# Shaping a minibinder for a DUF433 protein

The binder covers a mostly helical surface of a DUF433 domain-containing protein from the Asgard group, where nonpolar side chains lie between lysines and beside a loop.

Target sequence: MSKFERIVRDPEICGGQPTIKGTRVLVLDILDWLKEGKNFDDILANFPTITREDIQEIITYAKEMIAGEVVIYGSKESEVSSG

Starting binder, 94 residues: EPSLVEQFREFRKRFIEALDKTDDLEDQAEILQQFLQGASKIAEKLAKKAPRAKKLKKKDKKPPPPPPPLSEEEIRLYQDLAALLGLAAFPFFA

The two are predicted to dock like this:
């Protein structure tokens, strides 16, 4: 869970929303581009201060938010071992 | 018929399973795209279910809105989705 070196929350940047370290690029902005179906080349061209590795971390971050940190009623960190 | 919370839970489960089946970053991005679009639709349905927050005009004053119809589970789901999707934290404010 604590492997997101590239994603930071600074209360003085965008109200403490997650951003890419060393930039003013919101994680949510990249997620929005991904939601619209943009490919990585388009994203990197529009956000030249970030890297493909940053995008990889954002995808993992979103997965972890959805699976673990986003608390869904009655469920903790996808504990369901039943599989 | 399943509640919006149950629909999201099933949707989330399928998303995690699909992501686990591939290490290809472009496939993962496509799977995430579909999830984000579906989550946005669920958030929209939750927002429409709540009483609308409106700007008050000084001449067309209205009584306070009734309590929201959303369950506590639905409110929490909306808050989680808003954090994920960058929506306003709470569109239910007067």
């Amino acid at each position: 869970m604590s492997k997101f070196e590239r994603i930071v929350r600074d209360p003085e940047i965008c109200g403490g929303q997650p951003t890419i370290k060393g930039t003013r690029v919101l994680v949510l902005d990249i997620l929005d581009w991904l939601k619209e179906g943009k490919n990585f080349d388009d994203i990197l061209a529009n956000f030249p201060t970030i890297t493909r590795e940053d995008i990889q971390e954002i995808i993992t971050y979103a997965k972890e938010m959805i699976a673990g940190e986003v608390v869904i009623y009655g469920s903790k960190e996808s504990e369901v071992s039943s599989g | 018929e399943p509640s919006l919370v149950e629909q999201f839970r099933e949707f989330r489960k399928r998303f995690i399973e699909a992501l686990d089946k591939t290490d290809d970053l472009e496939d993962q991005a496509e799977i995430l795209q579909q999830f984000l679009q579906g989550a946005s639709k669920i958030a929209e349905k939750l927002a429409k279910k709540a009483p609308r927050a409106k700007k008050l005009k000084k001449k067309d004053k209205k009584p306070p809105p009734p309590p929201p119809p959303l369950s506590e589970e639905e409110i929490r789901l909306y808050q989680d989705l808003a954090a994920l999707l960058g929506l306003a934290a709470f569109p239910f404010f007067a």

At the start, the binder's helix 1 lies against target K63, I66 and A67, helix 2 spans target K35, F40 and I59, and helix 3 reaches target M65, I66 and the following loop. All structures and binding outcomes here are computer predictions, not measurements.

## Trial 1: L77Y, L84Y, G86V

Are these replacements bad news for predicted binding?

Result: Yes, bad news. In helix 3, L77 rests on target I72 and L84 on target M65 and I66. Neither tyrosine keeps a steady contact, V86 in the loop finds none, and the binder shifts. The larger rings may fit poorly.

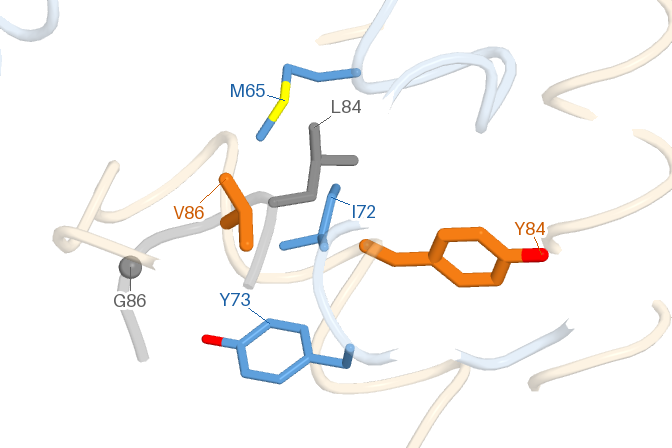
L84Y and G86V, with old side chains in gray, new ones in orange, and target M65, I72 and Y73 in blue. These views use one predicted model apiece and draw its polar contacts as dashes; only those that persist from model to model count as bonds in the text.

## Trial 2: F35R, L36E, L77F

After these replacements, is the binder predicted to bind more or less avidly?

Result: Far less avidly. Originally, F35 and L36 in helix 2 cover target I66, L31 and K35, while L77 meets target I72. The variant cannot be placed reliably, so its contacts are unknown. Burying two charges against nonpolar surface is a plausible cause.

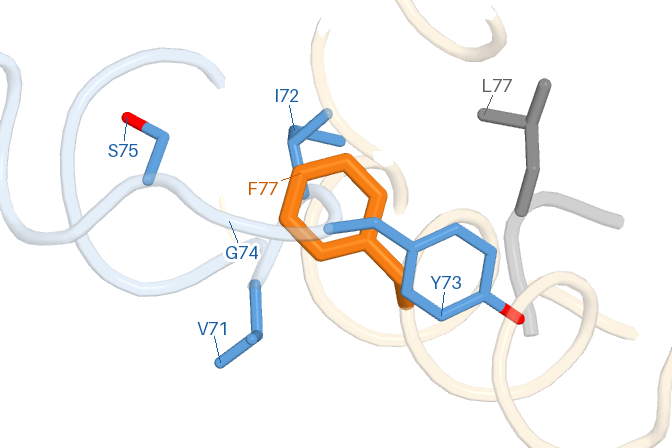
L77F, laid onto the earlier pose, near target V71, I72 and Y73.

## Trial 3: L84I

Would L84I be a gain or a loss for modelled binding?

Result: Neither one. Isoleucine keeps this helix 3 position against target I66 but lets go of M65, suggesting some tolerance for a similar nonpolar shape. The starting design remains the running best.

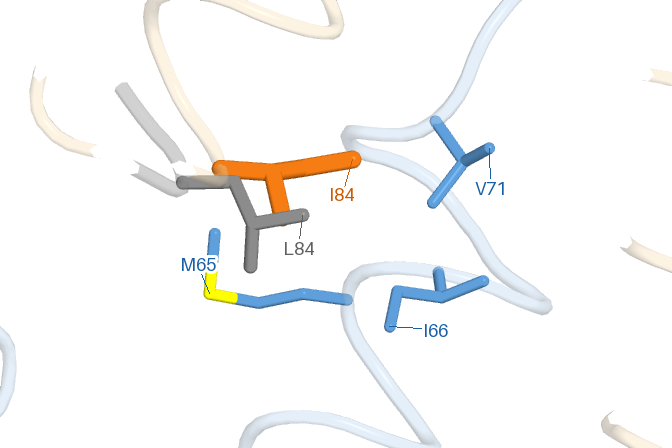
L84I beside target M65, I66 and V71.

## Trial 4: L19F, S40D, E73N

Is this trio bad news for computed binding?

Result: No, good news, and it becomes the running best. In helix 1, F19 keeps leucine's contact with target K63 and also reaches I59. In helix 2, D40 forms a salt bridge with target K35, which serine only grazes. Position 73 in helix 3 goes from brushing target Y73 to brushing K76. The ring and the charge pair may both help, but neither is tested alone.

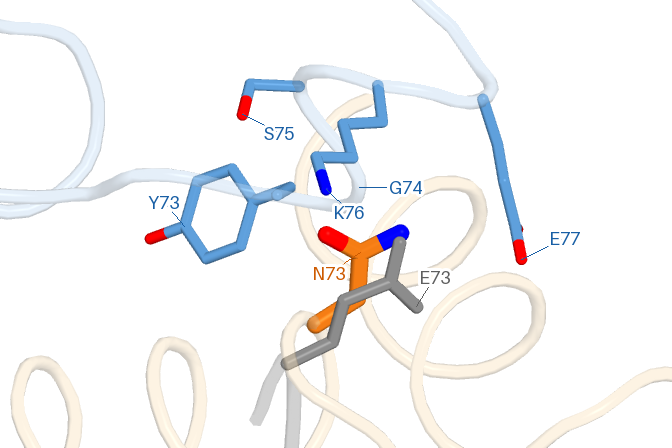
E73N near target Y73 and K76.

## Trial 5: F15Q, F35Y, L85F

With these replacements, is modelled binding tighter or weaker?

Result: Weaker, it seems. F15 in helix 1 lies on target K63 and I66, whereas glutamine holds neither. Y35 still meets target I66, and position 85 stays marginal. The binder shifts and F19 leaves target I59, perhaps because nonpolar support at position 15 is gone.

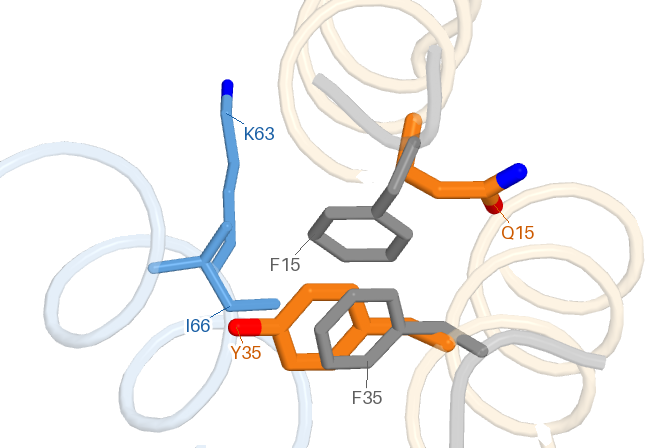
F35Y and F15Q beside target K63 and I66.

## Trial 6: Q33S

Would Q33S be a predicted gain or loss?

Result: Neither, and it is not kept. Glutamine in helix 2 nestles against target L34, K35 and G37. Serine instead hydrogen-bonds to the backbone of target L34 and K35, apparently an even trade.

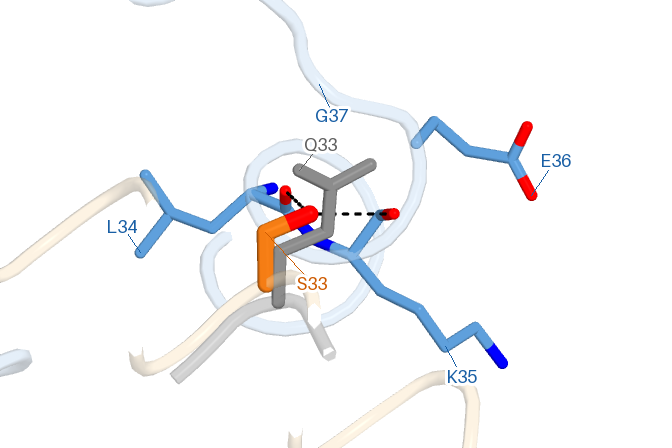
Q33S beside target L34, K35 and G37.

## Trial 7: K41A

Is K41A bad news for predicted binding?

Result: No, neither good nor bad. Neither side chain at this helix 2 position steadily touches the target, which may explain the indifference. K41 stays.

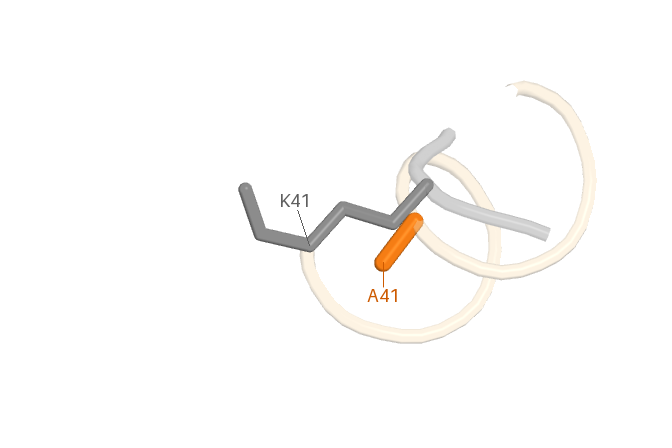
K41A, with no target residue near enough to draw.

## Trial 8: P66K, P67K, D80F

After these replacements, is the binder expected to bind more or less avidly?

Result: More avidly, and all three join the running best. D80 in helix 3 touches target V71 and I72 and hydrogen-bonds to the latter's backbone. F80 instead settles on target M65 and I66, nonpolar partners that suit a phenyl ring. Binder loop positions 66 and 67 make no lasting contact before or after, though an indirect contribution is possible.

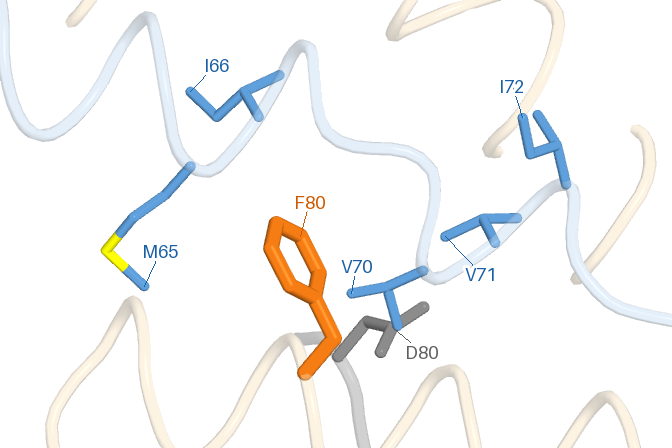
D80F among target M65, I66, V71 and I72.

## Trial 9: L32I, L36A, R76K

Would this set be a gain or a loss for computed binding?

Result: A large loss. In helix 2, I32 keeps target I59 but loses A62, and A36 keeps target K35 but loses L31. Position 76 has no steady partner either way. The two leucines probably fill space that their replacements cannot.

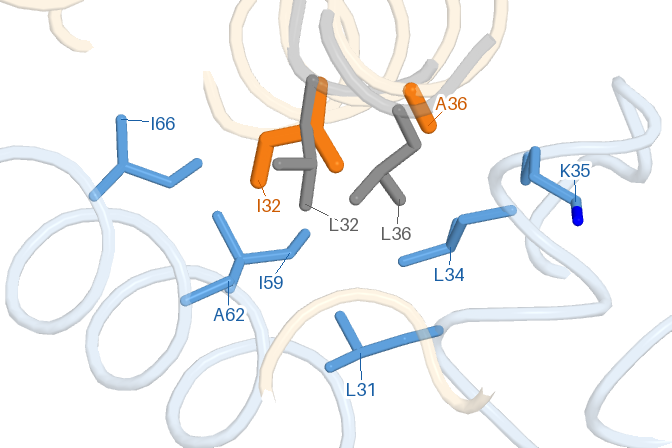
L32I and L36A facing target L31, K35, I59 and A62.

## Trial 10: F15L, E26R, A29K

Do these replacements spell bad news for modelled binding?

Result: Yes, they do. L15 retains target I66 but not K63. In helix 2, R26 only skims target F40, on which glutamate rests. K29 keeps alanine's contact with target F40 and adds L34, N39 and a hydrogen bond to the K38 backbone. Those additions apparently fail to offset the losses.

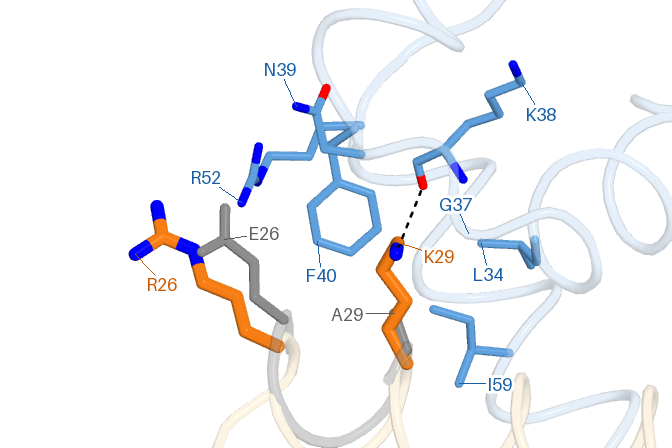
A29K and E26R around target L34, K38, N39 and F40.

## Trial 11: F15T, R76L, F80Y

Is predicted binding stronger or weaker after these replacements?

Result: Weaker. T15 keeps target I66 but loses K63, Y80 largely lifts off target M65 and I66, and position 76 remains unengaged. Binder R12 also stops packing against target I66 and A67, and F19 against I59. Replacing both phenylalanines seems to loosen the whole patch.

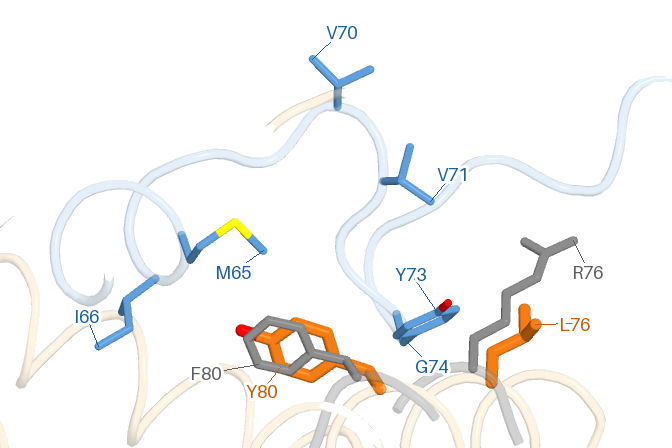
F80Y and R76L near target M65, I66 and Y73.

## Trial 12: F19Y, L32Y, L85K

Would these replacements bring a predicted gain or loss?

Result: A large loss. Y19 retains its partners and adds a hydrogen bond to target T60. Y32 keeps target A62 but exchanges I59 for L31 and I66, while position 85 stays peripheral. Binder Q37 loses its hydrogen bond to the target K35 backbone, hinting that a bulky ring at 32 displaces helix 2.

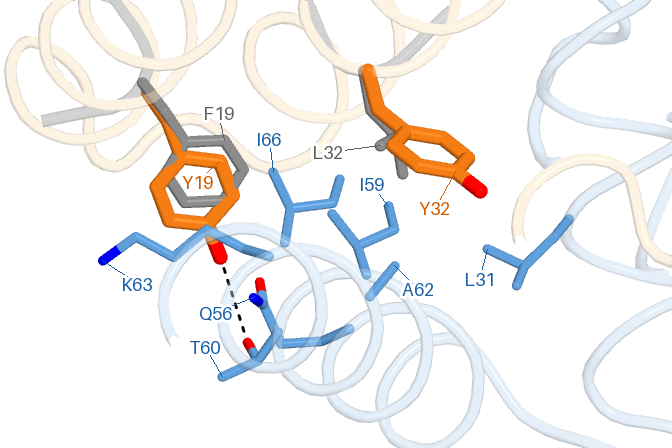
L32Y and F19Y beside target L31, I59, T60 and I66.

## Trial 13: Q37L, D40E, A83V

Is this combination bad news for computed binding?

Result: No, neither good nor bad, and it is set aside. L37 leans on target K35 in place of a backbone hydrogen bond, while binder Q33 gains such a bond. E40 preserves the salt bridge, and position 83 in helix 3 still only grazes the target. These exchanges seem to balance.

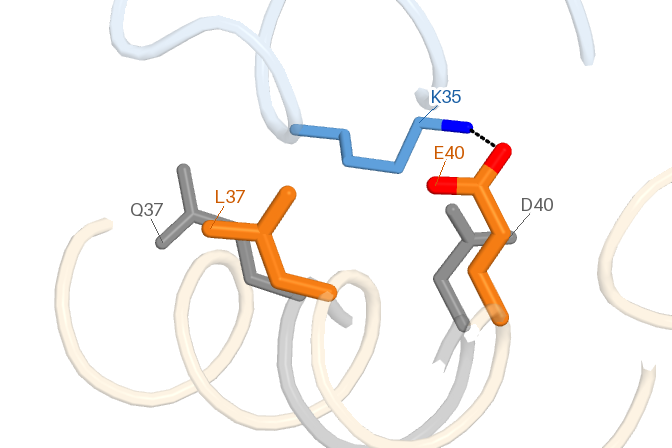
D40E and Q37L around target K35.

## Trial 14: L25K, F35Y, Q37W

After these replacements, does the modelled binder hold on more or less avidly?

Result: Far less avidly. L25 in helix 2 fits against target F40, Q56 and I59, but lysine keeps only Q56, suggesting that charge suits this spot poorly. Y35 stays on target I66, and W37 trades a hydrogen bond for packing against target K35. The binder shifts, with E26 leaving target F40 and F80 leaving target M65 and I66.

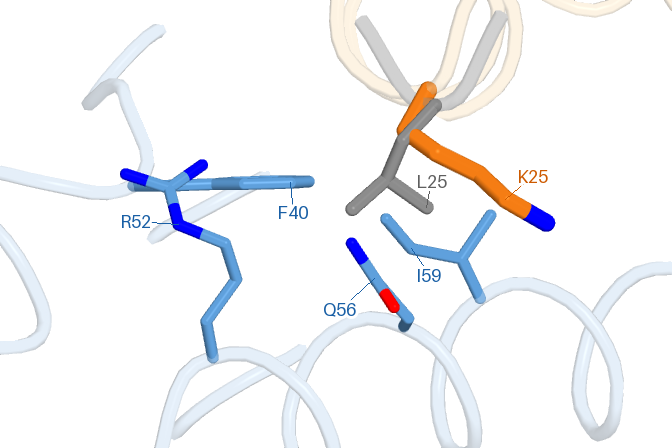
L25K beside target F40, Q56 and I59.

## Trial 15: L36A, F80Y, G86W

Would this trio be a gain or a loss for predicted binding?

Result: A loss. A36 again falls short of target L31. Y80 moves from packing against target M65 and I66 to V70 and Y73, hydrogen-bonding to the I66 backbone. W86 rests on target L28, which glycine scarcely reaches. The binder shifts and Q33 loses target L34, so the new contacts may come at the expense of the original fit.

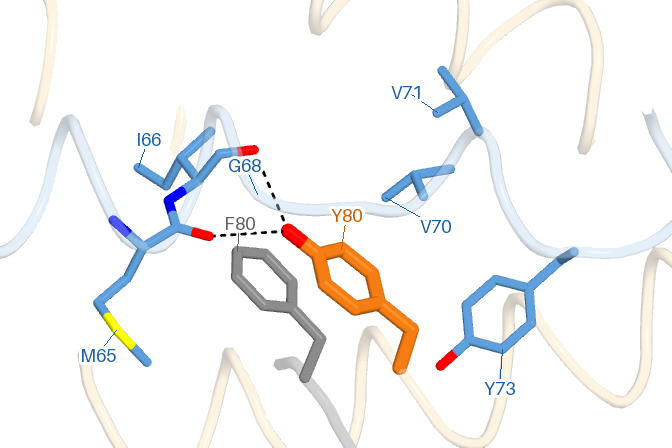
F80Y among target M65, I66, V70 and Y73.

## Trial 16: F15W, L25A, L36M

Are these replacements bad news for expected binding?

Result: Yes, very bad news. W15 loses target K63 and I66, A25 loses target I59, and binder E26 leaves target F40. M36 adds target L34 to leucine's contacts, and D40 gains packing against target K35. Tryptophan may be too large for its site, and alanine too small.

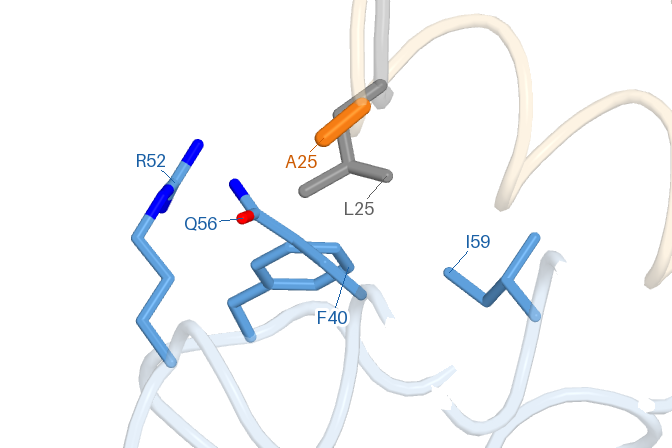
L25A facing target F40, Q56 and I59.

## Trial 17: E1S

After E1S, is the binder predicted to bind more or less avidly?

Result: More avidly, it seems, and the replacement is kept. Neither residue at the binder's N-terminus has a steady target partner. Elsewhere, D40 gains packing against target K35, but the contacts offer no direct explanation.

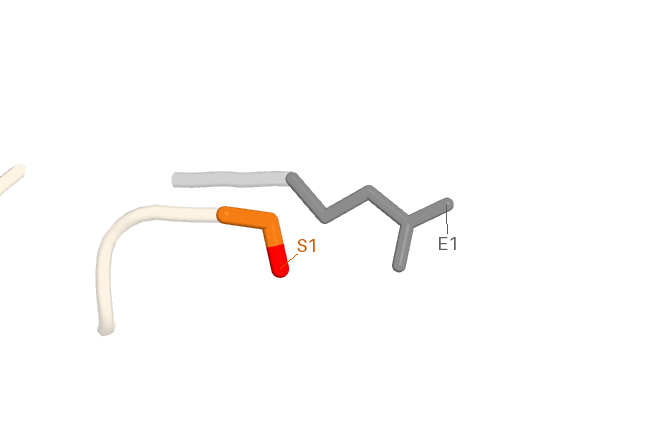
E1S, with no target residue close enough to show.

## The overall best design

The best design carries E1S, L19F, S40D, P66K, P67K, E73N and D80F. Its predicted binding is far better than the starting design's, and its interface is modelled with confidence.

Final sequence: SPSLVEQFREFRKRFIEAFDKTDDLEDQAEILQQFLQGADKIAEKLAKKAPRAKKLKKKDKKPPPKKPPLSENEIRLYQFLAALLGLAAFPFFA

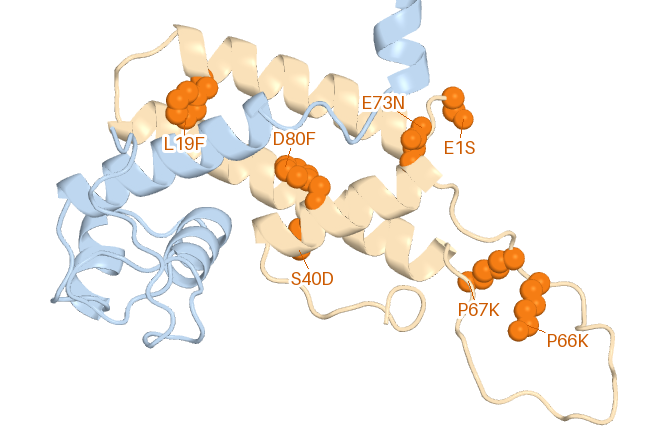
The final complex, with the target pale blue, the binder pale orange and the changed side chains as orange spheres.

## What does this target want from a binder?

The predictions favor well-fitted nonpolar side chains over the target's F40, I59, A62, M65 and I66 and beside its K35: phenylalanine at binder positions 15, 19, 35 and 80, leucine at 25, 32 and 36, and leucine or isoleucine at 84. Around this core, the favored designs place an acid at binder position 40 against target K35. They also retain the salt bridge from D20 to target K63 and the hydrogen bonds from R12 to the target backbone, though neither binder residue is varied.

The predictions disfavor variants that put charges or polar groups in the core, shrink its leucines to alanine, or crowd it with tyrosine or tryptophan, even when new hydrogen bonds appear. Most replacements come in groups, so these preferences for individual positions remain inferences.